Engineer: The target is large ribosomal subunit protein eL31 from Aeropyrum pernix: MPSEGTWVYVVNLRRVYWGRRTRRAIRAVRMVREFVRRHTKADEVVIDNELNNYIWSRSREKPPARVKIIVSIREEEPEEGGERIRKAVVRLAGRKLRPGRYKG

The starting antibody Fv, with heavy (HC) and light (LC) chains each numbered sequentially, is: VH: QVQLQQSGPRLVRPSQTLSLTCAISGDSVSSDSAAWSWIRQSPSRGLEWLGRTYYRSDWYNDYAVSVKSRITVNPDTSRNQFTLQLNSVTPEDTALYYCARHDYDYFGYYFDYWGQGTLVTVSS VL: QSALTQPASVSGSPGQSITISCTGTSSDVGGWNYVSWYQQHPDKAPKVLLYEVSNRPSGVSSRFSGSKSGNTASLTISGLQAEDQADYHCSSYTYDSTYVFGGGTKLTVL

A model of the two together, with the target as the first chain:
């Protein structure tokens, strides 16, 4: 797997409905974050406002059952000489993008 | 194909509300593949993004911190346009105001179509 | 006091290559690959030259190229032509889901 790049995924969020109703949207955002960490090995995950708004759009009790995301991966060197960190920036994907790996 | 058309120059007094309109042709303001921004330009500050409106199952806005307390950007779906409202203007709000679209369908997170600009002068 | 730093002016002779820098922070230019460059001729709206650091939209000459290293993005114009005389602006998306622009660079073709 290249150290940097862009991927488009579809994340299944249906499992959030198995928990408490008032926390479903919070758990949906958490599921997206954990999905990204697992599939990209990211140390840090940044969720864009547009994606967050989409997940909350219907209500905190009714997040979408699945969401298409764009994940951009970068590696950064910390200023103080620590190890490189792998950062993922996640945004809502447009309807025309197909899942898969992209270079851009 | 996509065109953004803005009205002519505005003269506004300090403390009043600036209102601008951007009419869209060749696309829909309610497209969930686009977002609609206001950007202004002055000699001292250059280009400055102010805020946007967009539709993703519902209407949302993002605003620049510098104007967040004074700005509202609204769609008008019946007229296929969007508006800028900036309250409590000062001479520092004098600028050439642009409306712009960014296309969301691909990885292009840039402003692909711009209006012609509206000169706004705030003076007493 | 623009959020991104560009040189105020740059010049070159026809046929030469020039490079314009755009320096930001780890939360904008360094944090995202959503850096764009715009060309603006007098009395006209900006027109996009590059997006996502180095991609050219259809209709933009291959003489325009872009790159990024750390928190600095660069626009390079090769084979400089008289019509390239214009203002050039960089922009970046930020971790706060906003956009920031550079102060602009006036290119003079000698």
């Amino acid at each position: 797997m290249p150290s940097e790049g862009t991927w488009v995924y579809v994340v299944n969020l249906r499992r959030v409905y198995w928990g408490r109703r008032t926390r479903r949207a919070i758990r949906a955002v958490r599921m997206v974050r954990e999905f990204v960490r697992r599939h990209t090995k990211a140390d840090e995950v940044v969720i864009d406002n547009e994606l967050n708004n989409y997940i909350w759009s219907r209500s905190r009790e009714k997040p979408p059952a699945r969401v298409k995301i764009i994940v951009s991966i970068r590696e950064e060197e910390p200023e103080e000489g620590g190890e490189r960190i792998r950062k993922a920036v996640v945004r809502l994907a447009g309807r025309k993008l197909r899942p898969g790996r992209y270079k851009g | 194909q996509v065109q953004l058309q803005q009205s002519g120059p505005r003269l506004v007094r300090p403390s009043q509300t600036l209102s601008l309109t951007c009419a869209i042709s060749g696309d829909s303001v309610s497209s969930d593949s686009a977002a609609w921004s206001w950007i202004r330009q002055s000699p001292s500050r250059g280009l400055e993004w102010l805020g946007r409106t967009y539709y993703r199952s519902d209407w949302y806005n993002d605003y620049a911190v510098s104007v967040k307390s004074r700005i509202t950007v609204n769609p008008d779906t019946s007229r296929n346009q969007f508006t800028l409202q900036l309250n409590s203007v000062t001479p520092e709000d004098t600028a050439l105001y642009y409306c712009a679209r960014h296309d969301y369908d691909y990885f292009g997170y840039y402003f692909d179509y711009w209006g012609q600009g509206t000169l706004v002068t705030v003076s007493s | 006091q623009s959020a991104l730093t560009q040189p105020a002016s740059v010049s070159g002779s026809p046929g030469q290559s020039i490079t314009i820098s755009c320096t930001g922070t780890s939360s904008d230019v360094g944090g995202w690959n959503y850096v764009s460059w715009y060309q603006q001729h007098p009395d006209k709206a900006p027109k996009v030259l590059l997006y996502e650091v180095s991609n050219r939209p259809s209709g933009v000459s291959s003489r325009f190229s872009g790159s990024k290293s750390g928190n600095t993005a660069s626009l390079t114009i090769s084979g400089l032509q008289a019509e390239d005389q214009a203002d050039y602006h960089c922009s970046s998306y930020t971790y706060d889901s906003t956009y920031v622009f550079g102060g602009g660079t006036k290119l003079t073709v000698l």

Analyst: Every structure and shift in binding here is predicted, not measured.

Engineer: How does binding respond to isoleucine in place of HC Ser57, methionine in place of HC Tyr104, and glutamate in place of both HC Phe107 and LC Gly30?

Analyst: Predicted binding suffers greatly, so the start remains the baseline. Originally, HC Phe107 rests against target Ile70, Leu97 and Tyr102, and HC Tyr104 hydrogen-bonds to target Leu92's backbone. A charge probably suits that greasy patch poorly, but the new complex is too uncertain to interpret.

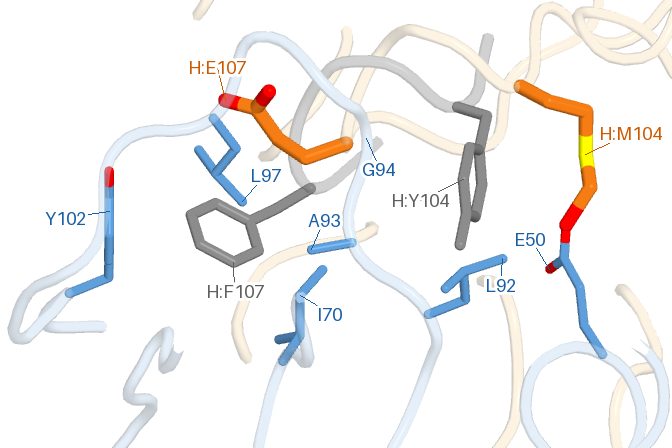
Glutamate replaces HC Phe107 and methionine HC Tyr104 (old gray, new orange), with target Ile70, Leu92, Leu97 and Tyr102 in blue. The close-ups each come from a single predicted structure, whose polar contacts are dashed; the description keeps to bonds found in a majority of the models.

Engineer: Is affinity gained or lost with histidine in place of HC Ser57 and Tyr60, isoleucine for HC Phe107, glutamate for HC Tyr109 and asparagine for LC Tyr93?

Analyst: Predicted affinity falls sharply. Gone are aromatic rings that lay against target Asn53, Ile70, Arg91 and Asp48. That lost packing may be responsible, though the antibody cannot be placed reliably.

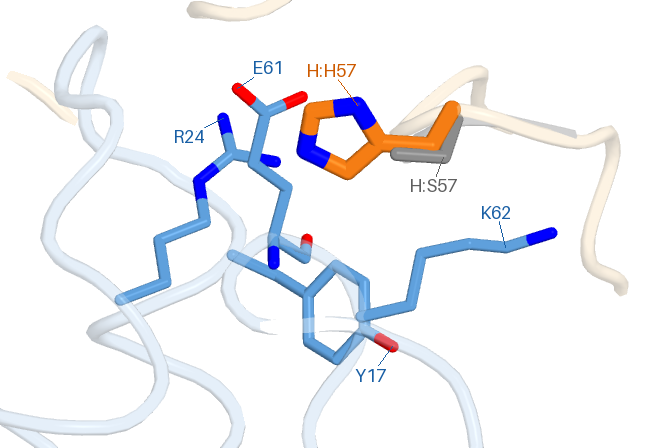
Histidine replaces HC Ser57, with the old binder overlaid on the new pose near target Tyr17, Arg24, Glu61 and Lys62.

Engineer: Is binding impaired by aspartate in place of HC Ser33 and LC Asn55, with serine for HC Tyr106?

Analyst: No, predicted binding is roughly preserved, and the baseline stays. HC Asp33 hydrogen-bonds to target Arg95's backbone and LC Asp55 pairs with target Lys103, but the tyrosine's packing against target Lys96 disappears. These effects may cancel.

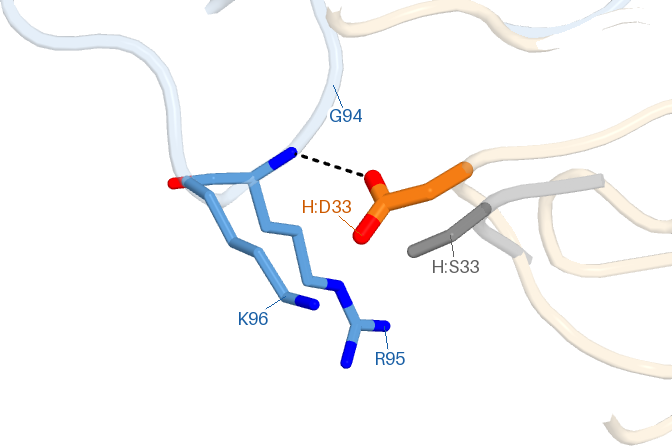
Aspartate replaces HC Ser33 near target Gly94, Arg95 and Lys96.

Engineer: Characterise serine in place of HC Tyr106 alongside, in LC, aspartate for Asn33, threonine for Ser36, tyrosine for Glu52 and tryptophan for Tyr99.

Analyst: Favourable: predicted binding improves, making this the baseline. LC Asp33 turns a hydrogen bond with target Arg74 into a salt bridge. Where glutamate only grazed the target, LC Tyr52 hydrogen-bonds to target Thr6 and Ser72 and lies against Lys103. Both plausibly help, though neither is tested alone. LC Thr36 and Trp99 make no lasting contact.

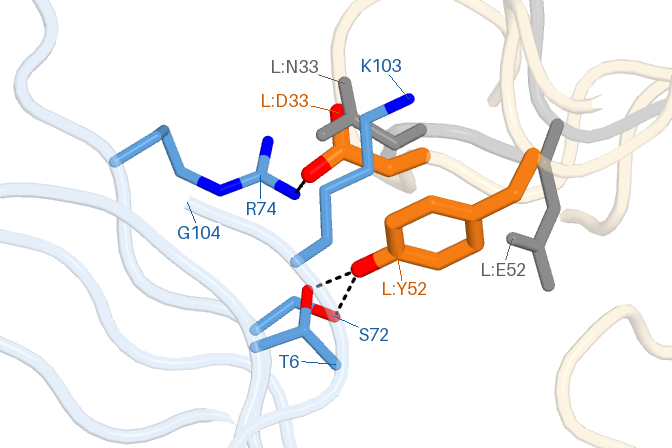
Tyrosine replaces LC Glu52 and aspartate LC Asn33 near target Thr6, Ser72, Arg74 and Lys103.

Engineer: Does affinity rise or fall with asparagine in place of HC Asp105, proline for HC Ser106 and glutamate for LC Tyr52?

Analyst: It is predicted to fall. The glutamate pairs with target Lys103 and the proline meets target Ile70, Leu97 and Tyr102. However, the tyrosine's hydrogen bonds vanish, as do those from HC Tyr104 and Asp105 to the target backbone at Gly94 through Lys96. Those bonds may matter more.

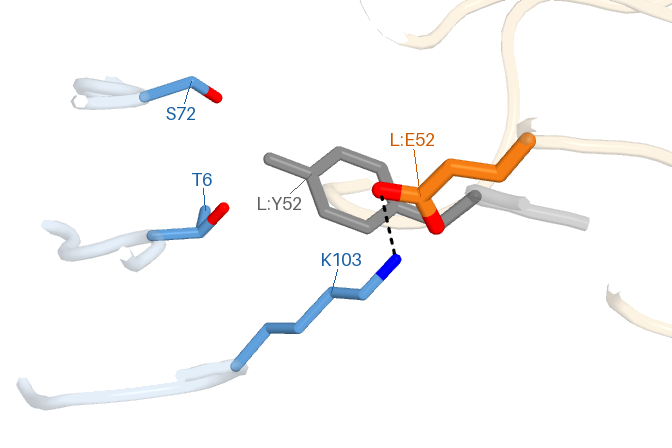
Glutamate replaces LC Tyr52 near target Thr6, Ser72 and Lys103.

Engineer: Is binding impaired by, in HC, tyrosine in place of Arg56, lysine for Asp58, glutamine for His102 and tryptophan for Tyr109?

Analyst: No, predicted binding is slightly enhanced, and this becomes the baseline. HC Tyr56 keeps arginine's packing, adding contact with target Arg95 and a hydrogen bond to target Ala93's backbone. HC Lys58 settles against target Ser57. HC Trp109 still covers target Arg91 but loses a hydrogen bond to target Glu50. Broader packing may explain the gain.

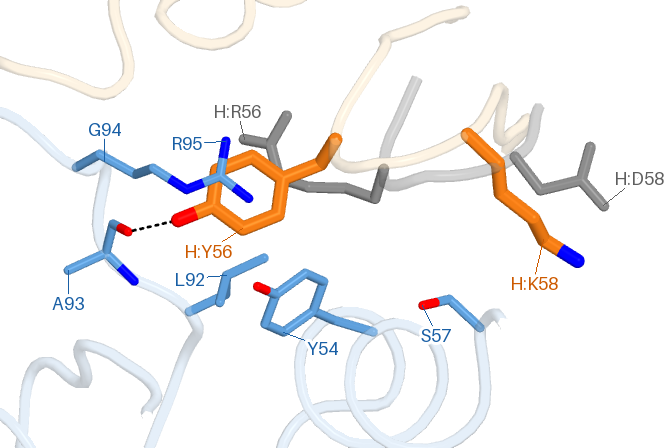
Tyrosine replaces HC Arg56 and lysine HC Asp58 near target Tyr54, Ser57, Ala93 and Arg95.

Engineer: What is the effect of arginine in place of HC Tyr56, tyrosine for HC Trp109 and serine for LC Asp96?

Analyst: Predicted binding suffers slightly. Both HC residues bond to target Glu50, but the contacts with target Ala93 and Arg95 go, and a smaller ring covers target Arg91. The serine makes no persistent contact. No single cause stands out.

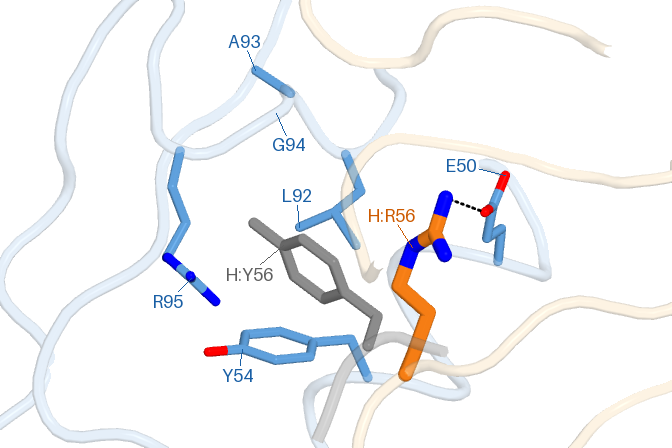
Arginine replaces HC Tyr56 near target Glu50, Leu92, Ala93 and Arg95.

Engineer: Does glutamate in place of HC Ser31, alone, gain or lose affinity?

Analyst: It loses a little predicted affinity. This previously unengaged position forms a salt bridge with target Lys96, but contacts shift elsewhere, and LC Gly31 loses its hydrogen bond to target Arg74. The new charge pair may not repay the cost of shedding water.

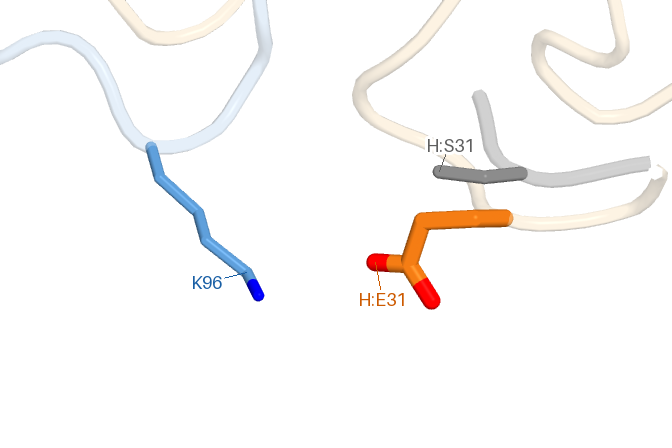
Glutamate replaces HC Ser31 near target Lys96.

Engineer: Is binding impaired by histidine in place of HC Gln102, tyrosine for HC Trp109 and serine for LC Asp96?

Analyst: Yes, predicted binding is impaired. The tyrosine keeps target Arg91 and adds a hydrogen bond to target Glu50, while HC Phe107 leaves target Ile70. The other changed residues hardly engage the target, so the cause is unclear.

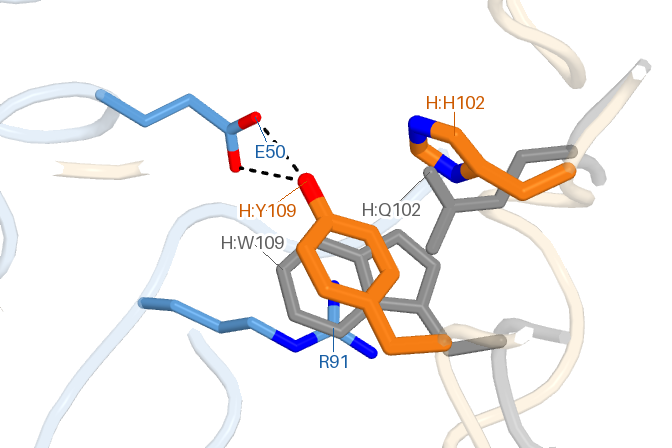
Tyrosine replaces HC Trp109 and histidine HC Gln102 near target Glu50 and Arg91.

Engineer: Characterise arginine in place of HC Tyr56 with glutamine in place of LC Asp96.

Analyst: Favourable: modelled binding improves, and this is the new baseline. HC Arg56 gives up the bond to target Ala93 and takes over from HC Arg52 in pairing with target Glu50, which no longer sits near the like-charged HC Asp62. The glutamine has no stable contact, but removes an acid that brushed target Asn49. Better charge balance may be the reason.

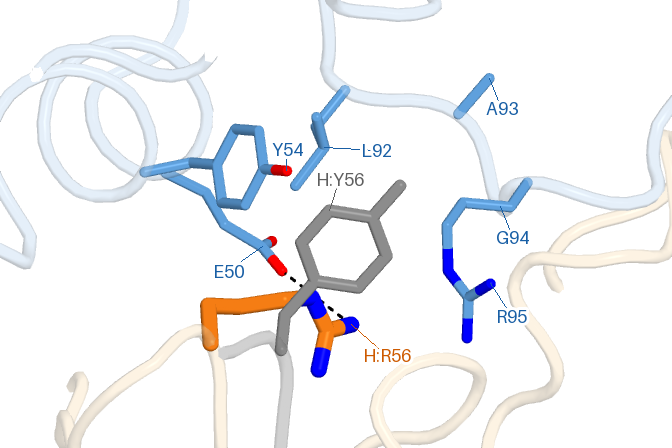
Arginine replaces HC Tyr56 near target Glu50, Tyr54 and Leu92.

Engineer: Is affinity gained or lost with aspartate in place of HC Ser57, lysine for HC Arg101 and serine for LC Gln96?

Analyst: A slight loss is predicted. The aspartate trades a hydrogen bond with target Ser57 for a salt bridge with target Arg58. The lysine stays unengaged and the serine only skims target Asn49, so contacts leave the loss unexplained.

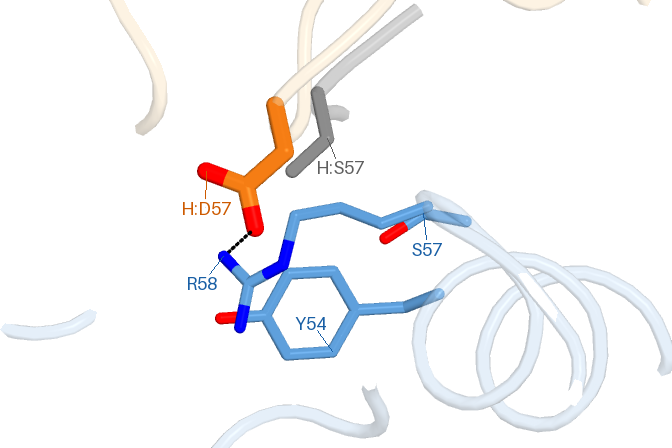
Aspartate replaces HC Ser57 near target Tyr54, Ser57 and Arg58.

Engineer: Is binding impaired by lysine in place of HC Arg101, aspartate for LC Thr94 and serine for LC Gln96?

Analyst: Yes, it is predicted to weaken. None of these positions holds onto the target before or after, so any effect is presumably indirect.

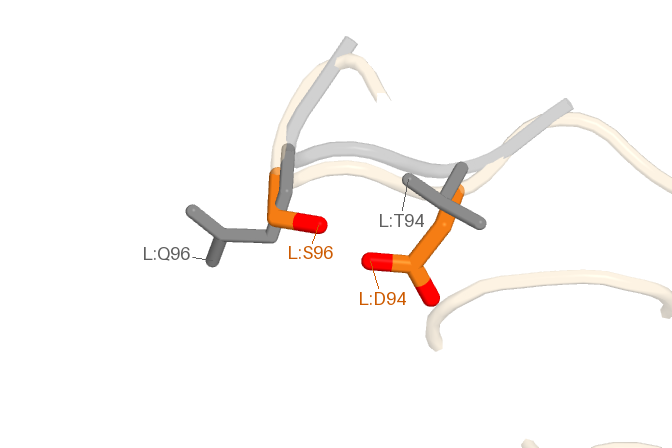
Serine replaces LC Gln96 and aspartate LC Thr94, with no target residue close enough to draw.

Engineer: What does tyrosine in place of HC Ser106 do by itself?

Analyst: Predicted binding suffers. Like serine, the ring only grazes the target, while neighbouring HC Asp105 loses its packing against target Gly94 and its hydrogen bond to target Arg95's backbone. The extra bulk seems to unsettle this loop.

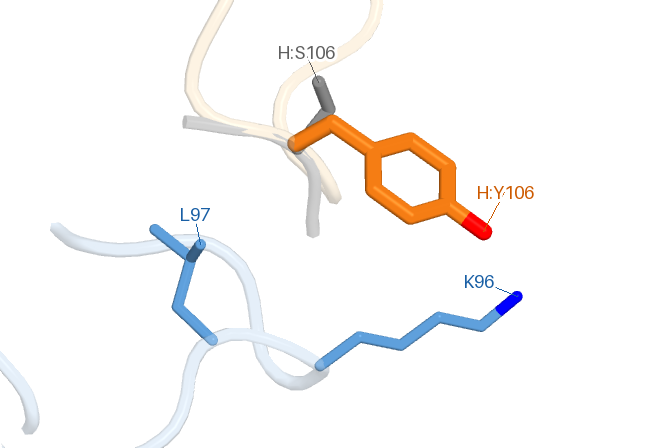
Tyrosine replaces HC Ser106 near target Lys96 and Leu97.

Engineer: Does affinity rise or fall with tyrosine in place of both HC Gln102 and Trp109, plus serine for LC Gln96?

Analyst: Computed affinity falls. HC Tyr102 gains a hydrogen bond to target Glu50, and HC Tyr109 one to target Leu92's backbone. Yet target Glu50 switches from HC Arg56 to Arg52 and again lies near HC Asp62, which may outweigh those gains.

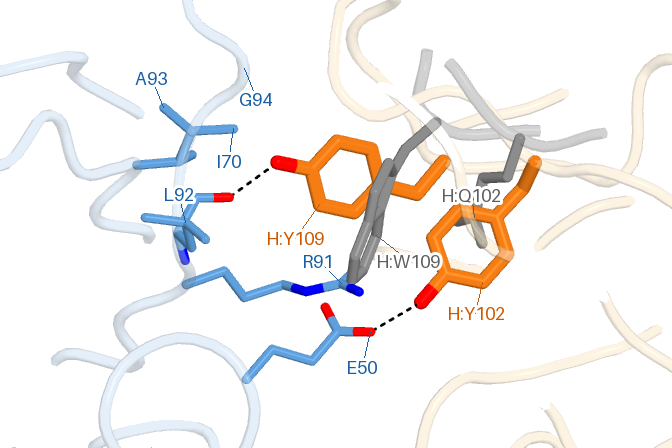
Tyrosines replace HC Trp109 and Gln102 near target Glu50, Ile70, Arg91 and Leu92.

Engineer: Is binding impaired by tyrosine in place of HC Arg56 with serine for LC Gln96?

Analyst: Yes, predicted binding is impaired. The tyrosine regains target Ala93 and Arg95, but the salt bridge to target Glu50 passes to HC Arg52, and HC Asp62 again approaches that acid. Repulsion may contribute, as may the serine, despite its lack of contacts.

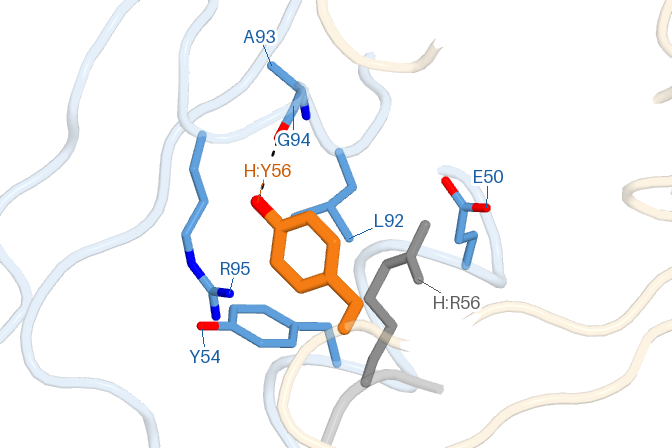
Tyrosine replaces HC Arg56 near target Glu50, Leu92, Ala93 and Arg95.

Engineer: Which design is best overall?

Analyst: The baseline that combines HC Arg56 with LC Gln96, predicted to bind far better than the start: VH: QVQLQQSGPRLVRPSQTLSLTCAISGDSVSSDSAAWSWIRQSPSRGLEWLGRTYYRSKWYNDYAVSVKSRITVNPDTSRNQFTLQLNSVTPEDTALYYCARQDYDSFGWYFDYWGQGTLVTVSS VL: QSALTQPASVSGSPGQSITISCTGTSSDVGGWDYVTWYQQHPDKAPKVLLYYVSNRPSGVSSRFSGSKSGNTASLTISGLQAEDQADYHCSSYTYQSTWVFGGGTKLTVL

It carries forward HC Lys58, Gln102, Ser106 and Trp109, and LC Asp33, Thr36, Tyr52, Gln96 and Trp99.

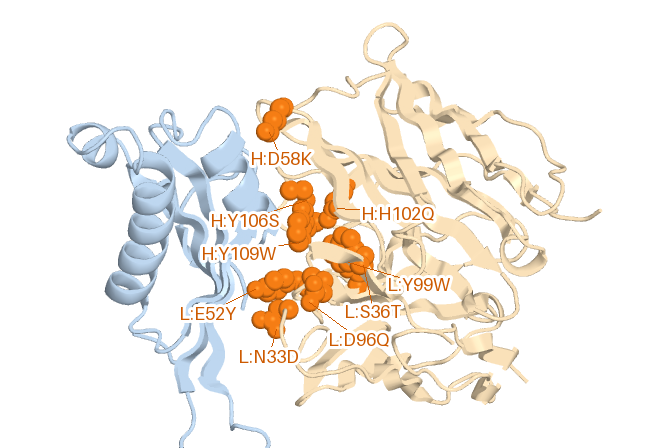
The whole final complex shows the target in pale blue, the binder in pale orange and changed side chains as orange spheres.

Engineer: What does this target want from a binder?

Analyst: The predictions favour aromatic packing: HC Trp109, LC Trp32 and LC Tyr34 around target Arg91, HC Phe107 and LC Tyr52 against target Thr6, HC Tyr54 and Tyr60 at target Asn53, and LC Tyr93 at target Asp48. They also favour opposite charges, with HC Arg56 facing target Glu50, HC Asp32 facing target Arg95 and LC Asp33 facing target Arg74. HC Tyr104 and Asp105 hold the target backbone from Gly94 to Lys96, apparently helped by the small HC Ser106.

They disfavour stripping several aromatics at once or restoring tyrosine at HC 106. Serine at LC 96 appears only in losing designs, though never alone. An added salt bridge does not by itself ensure better predicted binding.